Substitutions in a nanobody designed against a Flavobacterium protein

The target was the gliding motility-associated C-terminal domain-containing protein from Flavobacterium.

Target sequence: MIVHNAFSPNGDGINEVFIIENITDTCYIDNTVEIYNRWGVLVFDTRNYDNESNYFDGISRGRTTISQSSGLPTGTYYYILNYTSIDGNGGVQTNKKDGYLYLTR

Starting nanobody, numbered sequentially along the chain: EVQLVESGGGLVQAGGSLRLSCAASGSDLIVLISRWYRQAPGKQRELVASIFIDGDTEYVDSVKGRFTISRDNAENTLYLQMNSLKPEDTAVYYCWDGKGGRGYVEYWGQGTQVTVSS

Structure prediction before any mutation:
Amino acid sequence: MIVHNAFSPNGDGINEVFIIENITDTCYIDNTVEIYNRWGVLVFDTRNYDNESNYFDGISRGRTTISQSSGLPTGTYYYILNYTSIDGNGGVQTNKKDGYLYLTR
Amino acid sequence: EVQLVESGGGLVQAGGSLRLSCAASGSDLIVLISRWYRQAPGKQRELVASIFIDGDTEYVDSVKGRFTISRDNAENTLYLQMNSLKPEDTAVYYCWDGKGGRGYVEYWGQGTQVTVSS
Repeated sequence: MIVHNAFSPNGDGINEVFIIENITDTCYIDNTVEIYNRWGVLVFDTRNYDNESNYFDGISRGRTTISQSSGLPTGTYYYILNYTSIDGNGGVQTNKKDGYLYLTR
Repeated sequence: EVQLVESGGGLVQAGGSLRLSCAASGSDLIVLISRWYRQAPGKQRELVASIFIDGDTEYVDSVKGRFTISRDNAENTLYLQMNSLKPEDTAVYYCWDGKGGRGYVEYWGQGTQVTVSS
């Protein structure tokens, strides 16, 4: 599981979304992703993040407010990824990854 | 459950210094932003200082240049260094954390008394 710590949703077709590599591998059962701005405000919250149809593209979709769907500004954000995995013995593990996410426009 | 415990308060003469500590325990949640508030007798609780997720800080004007907020992630501890203390700094000081990881939640400490004598 490799989390990309930067992306640039500027419409050039390159690095347009927040990528979590291998998130859909069969050893990973489910996940949640939360993304906060520098003030601790939730700007993205989802289950079953997949990089393809369910991803963060720099548009605010927070659960607590109906916000204008304009793009979020260039800046530092913080991601929190929780996910479950199956080990080689069939045991279920709970895992967490968190870190800075740099959004550049 | 997360508990925040302040320490380092006390009585100090004007012009003196104190360092407040706020130790967090008992949680796997992620600290997104931390703050110090204070409440003087008969007044509303006011924001004193914030430290943001990117490490930037903000202060109320009355303490700029005298107070410094910082965080030690290895010790799970928030600090407020208070220098050049004035009688108007007398208050109960509260630490506050905004945390994420299983939704957003806020936690308050119980407060520590700071008294600055003239």

All structures and effects on binding described here came from computational prediction, not from laboratory measurement.

The first candidate combined G55I in CDR2 with Y104F in CDR3. The old residues had no assignable contacts, since the starting nanobody could not be placed reliably on the target. The candidate was a better predicted binder and became the running best. Ile55 lay against target Tyr100, and Phe104 against target Tyr36 and Gly40. Added nonpolar character may have helped seat both loops, though neither substitution was tested alone.

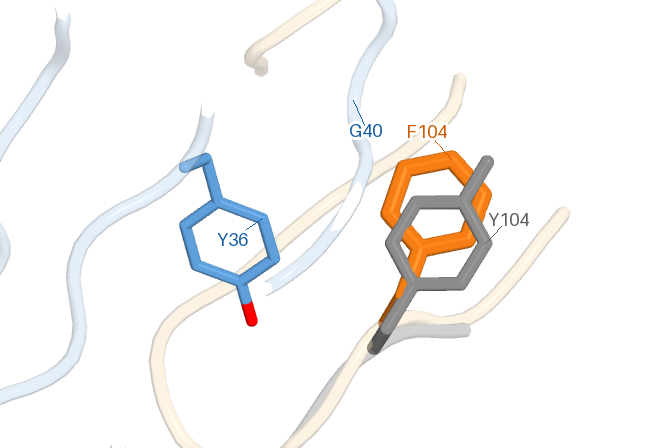
Y104F beside target Tyr36 and Gly40, with the old side chain in gray, the new one in orange and target residues in blue. Here and below, any dashes link polar atoms that lie close in one sampled model; some don't hold up in repeat predictions, and the text doesn't count them.

Next came I53R, at a CDR2 isoleucine that rested on target Tyr78 and Tyr100. This gave a better predicted binder and was carried forward. Arg53 still lay against both tyrosines and added a hydrogen bond to Tyr78, while binder Phe52 gained contact with target Tyr100. Arginine probably suited this spot because its long stem can cover aromatic rings while its tip donates hydrogen bonds.

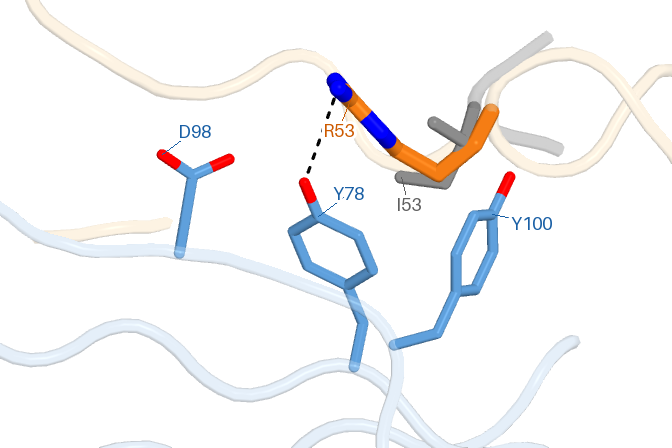
I53R with target Tyr78, Asp98 and Tyr100.

I33V and K99R were then made together. Ile33 in CDR1 touched target Trp39 and Gly40, whereas Lys99 in CDR3 had no consistent partner. The pair made a better predicted binder, and both were kept. Val33 contacted only target Trp39, and Arg99 found no lasting contact either, so the contacts did not explain the gain.

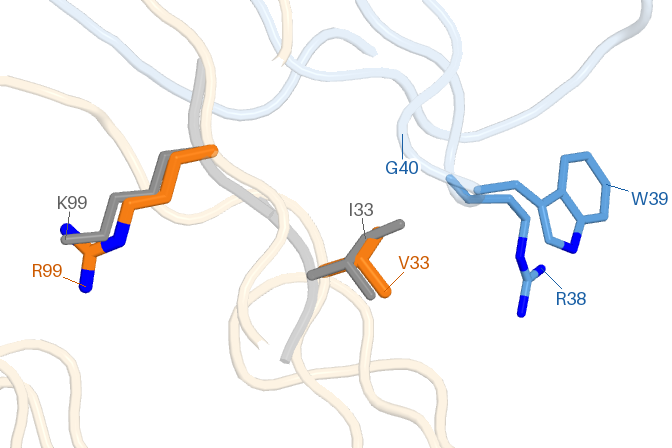
I33V and K99R, shown with target Arg38, Trp39 and Gly40.

I55G removed the CDR2 side chain that leaned on target Tyr100. The result was a far poorer predicted binder than the running best, and Ile55 stayed. The nanobody no longer had a dependable position on the target. Isoleucine likely helped anchor CDR2 on the tyrosine, and glycine may also have made the loop too flexible.

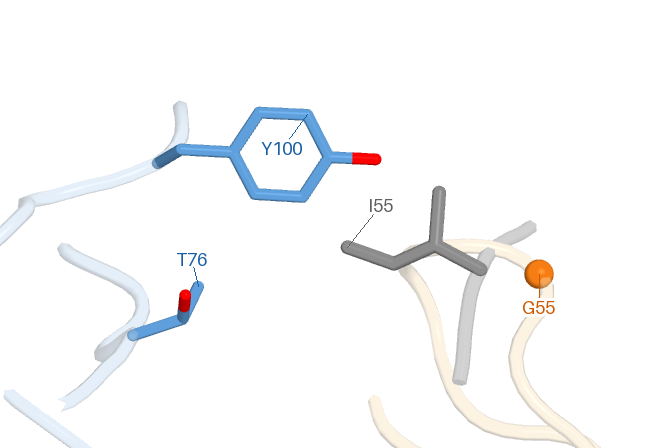
I55G near target Thr76 and Tyr100.

Another candidate carried I30P, R102Y and F104R. Ile30 in CDR1 contacted target Tyr78, Ile80, Lys96 and Asp98. In CDR3, Arg102 grazed target Glu34, and Phe104 lay on target Tyr36 and Gly40. This was a poorer predicted binder and was set aside. Pro30 reached only target Ile80 and Asp98, Tyr102 brushed target Glu34 and Tyr36, and Arg104 traded the ring's packing for a hydrogen bond to the backbone of target Trp39. Binder Gly101 also lost its backbone hydrogen bond to target Asn82. Reduced packing was a plausible cause, but no single substitution could be blamed.

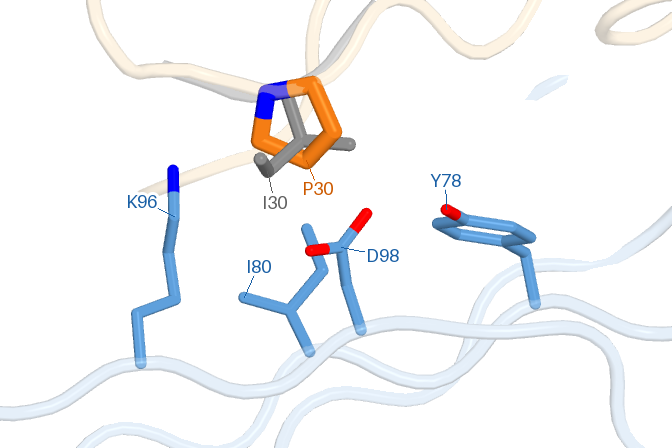
I30P among target Tyr78, Ile80, Lys96 and Asp98.

I30P was then tried alone, again replacing the isoleucine that spanned target Tyr78, Ile80, Lys96 and Asp98. It was about as good a predicted binder as the running best, which remained unchanged. Pro30 kept all those partners except Tyr78. The bond from binder Gly101 to target Asn82 disappeared, while the backbone of binder Phe104 gained one to target Tyr36, so losses and gains may have balanced.

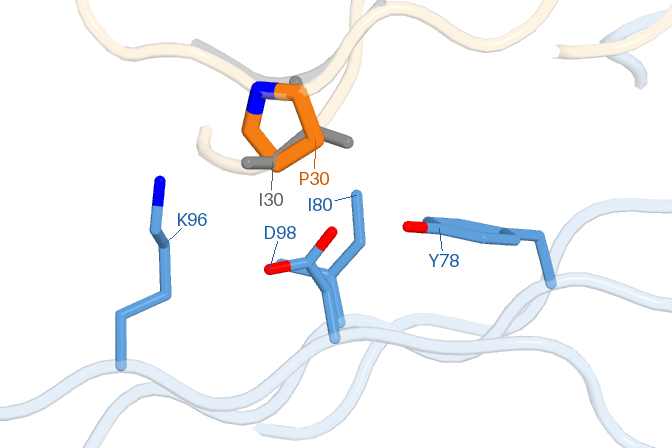
I30P with target Tyr78, Ile80, Lys96 and Asp98.

R102Y by itself replaced the arginine that skimmed target Glu34. Neither a better nor a poorer predicted binder to any clear degree, this candidate was not adopted. Tyr102 made only glancing contact with target Glu34 and Asn82, suggesting that neither side chain contributed much in this setting. The earlier triple's decline therefore seemed to stem from F104R or from the combination.

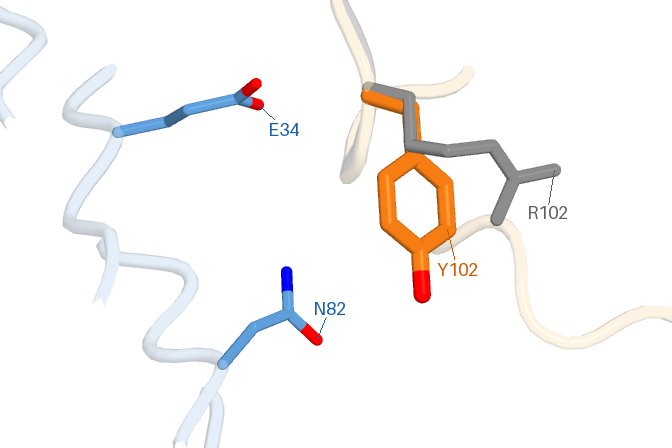
R102Y beside target Glu34 and Asn82.

F104G took away the ring that sat on target Tyr36 and Gly40. A far poorer predicted binder resulted, and it was discarded. Gly104 had no stable contact. Binder Arg99 now packed against target Tyr36 and hydrogen-bonded to it, but binder Ile30 lost target Tyr78, and binder Gly101 lost its backbone bonds to target Glu34 and Asn82. A substantial side chain at position 104 apparently supported contacts well beyond its own.

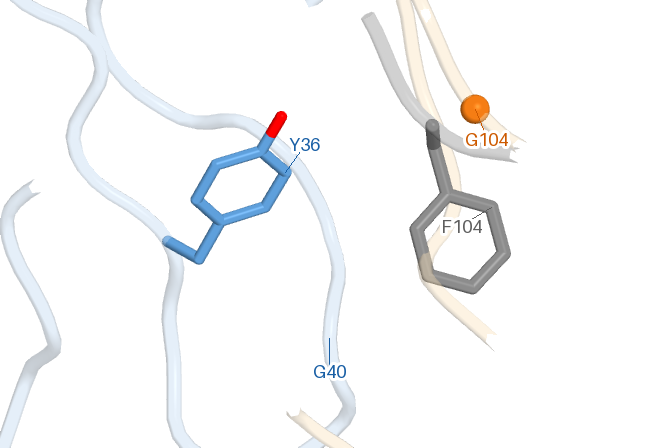
F104G next to target Tyr36 and Gly40.

G98V, R102Y and F104R were combined next, all in CDR3. Binder Gly98 had no regular partner, Arg102 lightly touched target Glu34, and Phe104 covered target Tyr36 and Gly40. This candidate was a better predicted binder and took over as the running best. Val98 packed against target Gly40 and Tyr102 against target Asn82, while Arg104 lay along target Tyr36 and hydrogen-bonded to the backbone of Gly40. The earlier triple had shared R102Y and F104R, so the difference lay in adding Val98, keeping Ile30, or both. Perhaps valine supplied packing that the departing phenylalanine had provided, letting arginine settle differently.

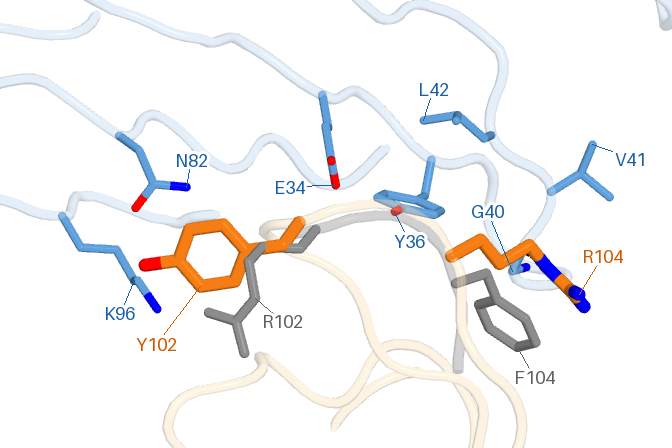
F104R and R102Y, with target residues including Glu34, Tyr36, Gly40 and Asn82.

I30W and G101H altered the isoleucine lying across target Tyr78, Ile80, Lys96 and Asp98, and the CDR3 glycine whose backbone bonded to target Glu34 and Asn82. Together they produced a far poorer predicted binder, and neither was kept. Trp30 hydrogen-bonded to target Asp98 but lacked the Tyr78 contact, and His101 merely grazed target Glu34, Tyr36 and Lys96. Binder Asp28 lost its backbone bond to target Lys96, and binder Arg104 came off target Tyr36. The bulkier residues may have displaced both loops, outweighing a new salt bridge from binder Glu58 to target Arg38.

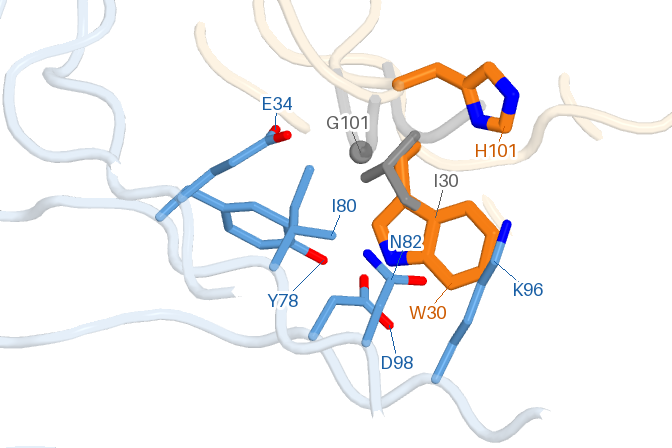
I30W and G101H with target Glu34, Tyr78, Ile80, Asn82, Lys96 and Asp98.

G101Y was paired with R104L. Gly101 supplied those backbone bonds to target Glu34 and Asn82, and Arg104 engaged target Tyr36 and Gly40. The candidate was a much poorer predicted binder and was dropped. No trustworthy arrangement of the complex emerged, so new contacts could not be read. Tyrosine may have crowded a turn suited to glycine, and leucine's side chain cannot hydrogen-bond, but these effects were not separated.

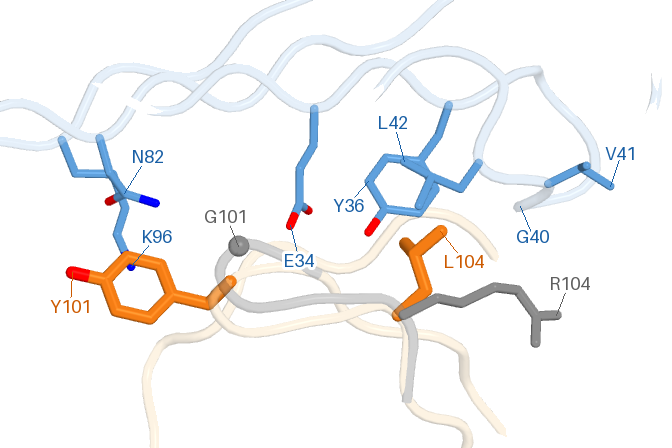
R104L and G101Y laid onto the earlier design's pose, near target Glu34, Tyr36, Gly40 and Asn82.

The following candidate contained V33W, F52W and E58D. Val33 touched target Trp39. In CDR2, Phe52 nestled among target Arg38, Thr76, Tyr77, Tyr78 and Tyr100, while Glu58 had no persistent contact. It proved a far poorer predicted binder, leaving the running best in place. Trp33 packed against target Arg38 and Trp39 and bonded to the Arg38 backbone, and binder Arg104 gained a backbone bond to target Tyr36. However, Trp52 missed target Tyr78, binder Asp54 lost its hydrogen bond to target Tyr100, and Asp58 remained unengaged. The larger rings possibly disturbed the fit of CDR2 against the tyrosines.

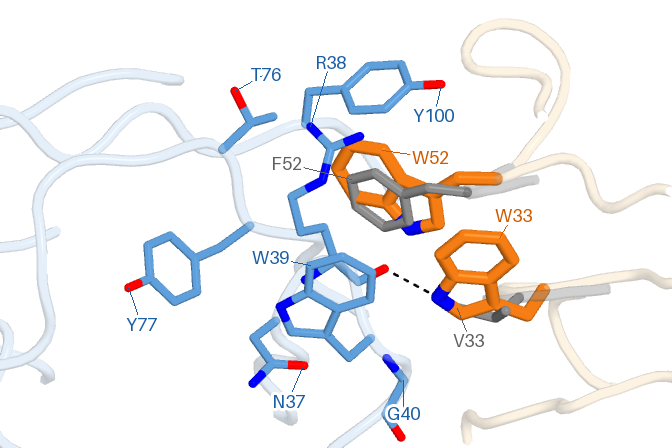
F52W and V33W, with target residues including Arg38, Trp39, Thr76, Tyr77 and Tyr100.

L32F and F52V enlarged one nonpolar side chain and shrank another. Leu32 in CDR1 rested on target Tyr36, Tyr78 and Ile80, and Phe52 occupied the patch around target Arg38, Tyr78 and Tyr100. The outcome was a far poorer predicted binder, which was not retained. Its placement on the target was too uncertain to assign contacts. Crowding at position 32, a gap at position 52, or both could have been responsible.

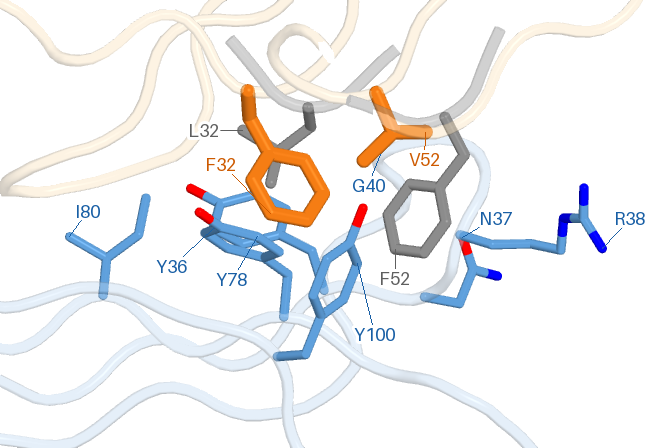
L32F and F52V near target Tyr36, Arg38, Tyr78, Ile80 and Tyr100.

I55G was then joined by V105L. Ile55 contacted target Tyr100, while Val105 in CDR3 had no sustained contact. This made a much poorer predicted binder, and the running best stood. Neither new residue engaged the target steadily. Binder Phe52 left target Thr76, Tyr78 and Tyr100 and picked up Trp39, although binder Arg53 gained a salt bridge to target Asp98 and binder Asp54 packed against target Tyr100. Given the result of I55G alone, losing the isoleucine was the likely cause.

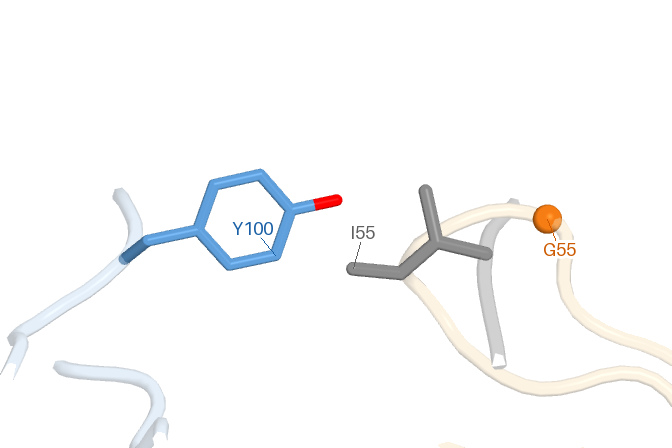
I55G beside target Tyr100.

R35Y and D54N replaced a CDR1 arginine that just reached target Trp39 and a CDR2 aspartate that hydrogen-bonded to target Tyr100. The pair yielded a far poorer predicted binder and was rejected. Tyr35 bonded to the backbone of target Trp39, and binder Glu58 formed a salt bridge with target Arg38, but Asn54 only brushed target Tyr100. Losing aspartate's charged hydrogen-bond acceptor may have mattered, though an effect of R35Y could not be excluded.

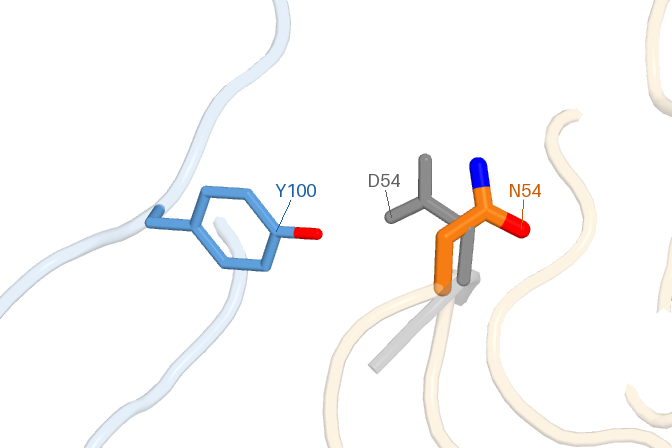
D54N next to target Tyr100.

F52V was also tested with R53K. Phe52 contacted target Arg38, Thr76, Tyr77, Tyr78 and Tyr100, and Arg53 lay on the latter two while hydrogen-bonding to Tyr78. This candidate was a far poorer predicted binder and was not carried forward. Val52 retained only target Tyr78. Lys53 stayed on both tyrosines but exchanged the hydrogen bond for a salt bridge to target Asp98. Binder Ile30 and Leu32 lost target Tyr78, and binder Asp54 lost its bond to target Tyr100. Valine was probably too small to fill the site, although it was never tried alone.

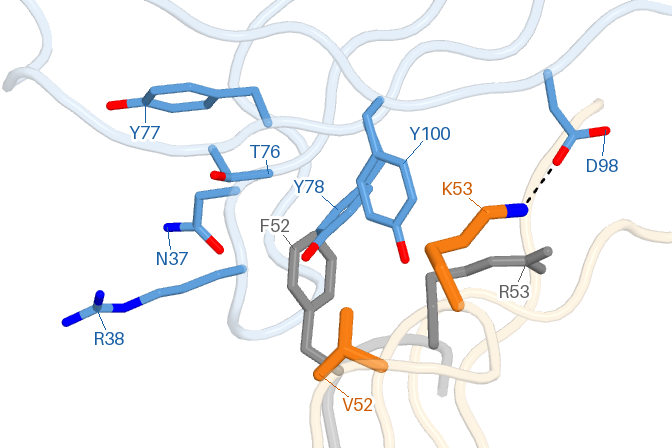
F52V and R53K, with target residues including Arg38, Thr76, Tyr78, Asp98 and Tyr100.

I55W and G100Y put aromatic rings in place of the isoleucine on target Tyr100 and a CDR3 glycine that skimmed target Glu34, Tyr36 and Ile80. They gave a far poorer predicted binder, and the running best was retained. The complex could not be modelled with confidence. One or both rings may have lacked room, but there were no reliable contacts to check this against.

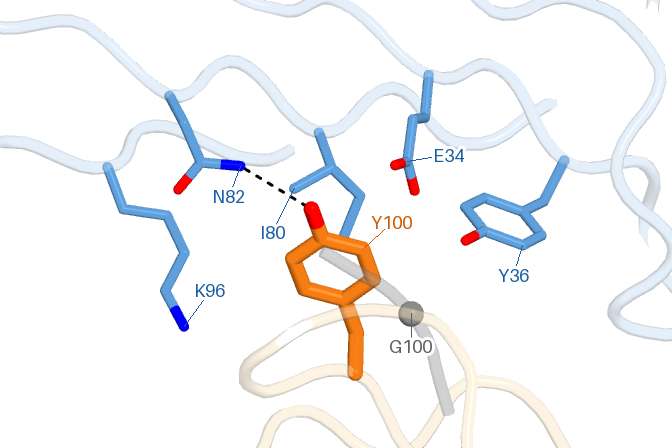
G100Y with target Glu34, Tyr36, Ile80, Asn82 and Lys96.

The best design overall was the candidate that introduced G98V, R102Y and F104R. Relative to the start, it carried I33V, I53R, G55I, G98V, K99R, R102Y and Y104R. It was a far better predicted binder than the starting nanobody, with a confidently modelled interface.

Final sequence: EVQLVESGGGLVQAGGSLRLSCAASGSDLIVLVSRWYRQAPGKQRELVASIFRDIDTEYVDSVKGRFTISRDNAENTLYLQMNSLKPEDTAVYYCWDVRGGYGRVEYWGQGTQVTVSS

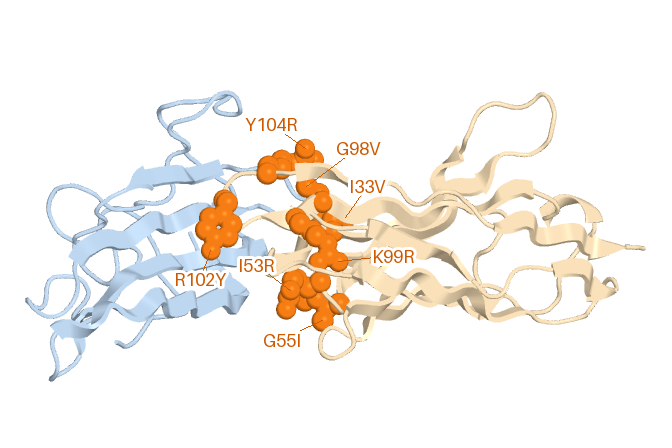
The whole final complex, with the target in pale blue, the binder in pale orange and side chains that differ from the start as orange spheres.

Against this target, the predictions favored a CDR2 fitted closely to target Tyr78 and Tyr100. That meant a phenylalanine-sized ring at binder position 52, an arginine that both packed and hydrogen-bonded at 53, an aspartate bonding to target Tyr100 at 54, and a branched nonpolar side chain at 55. Single substitutions supported Arg53 and Ile55 most directly. Nearby, binder Asp56 formed a salt bridge with target Arg38.

In CDR1, the predictions favored moderately sized aliphatic residues, with Ile30 and Leu32 over target Tyr78 and Ile80, and Val33 on target Trp39. Proline was tolerated at 30. In CDR3, they favored a side chain at 104 able to cover target Tyr36, either phenylalanine or, alongside Val98 and Tyr102, arginine. The favored loop also kept Gly101 and Gly103, whose backbones bonded to target Glu34 and, for Gly101, Asn82.

The predictions argued against glycine at binder positions 55 or 104. They also disfavored combinations that resized Phe52, replaced Asp54, or put bulky rings at binder positions 30, 32, 33, 55, 100 or 101, although those substitutions were not isolated. An extra salt bridge or hydrogen bond did not rescue predicted binding in candidates that disturbed the central fit against the target's tyrosines.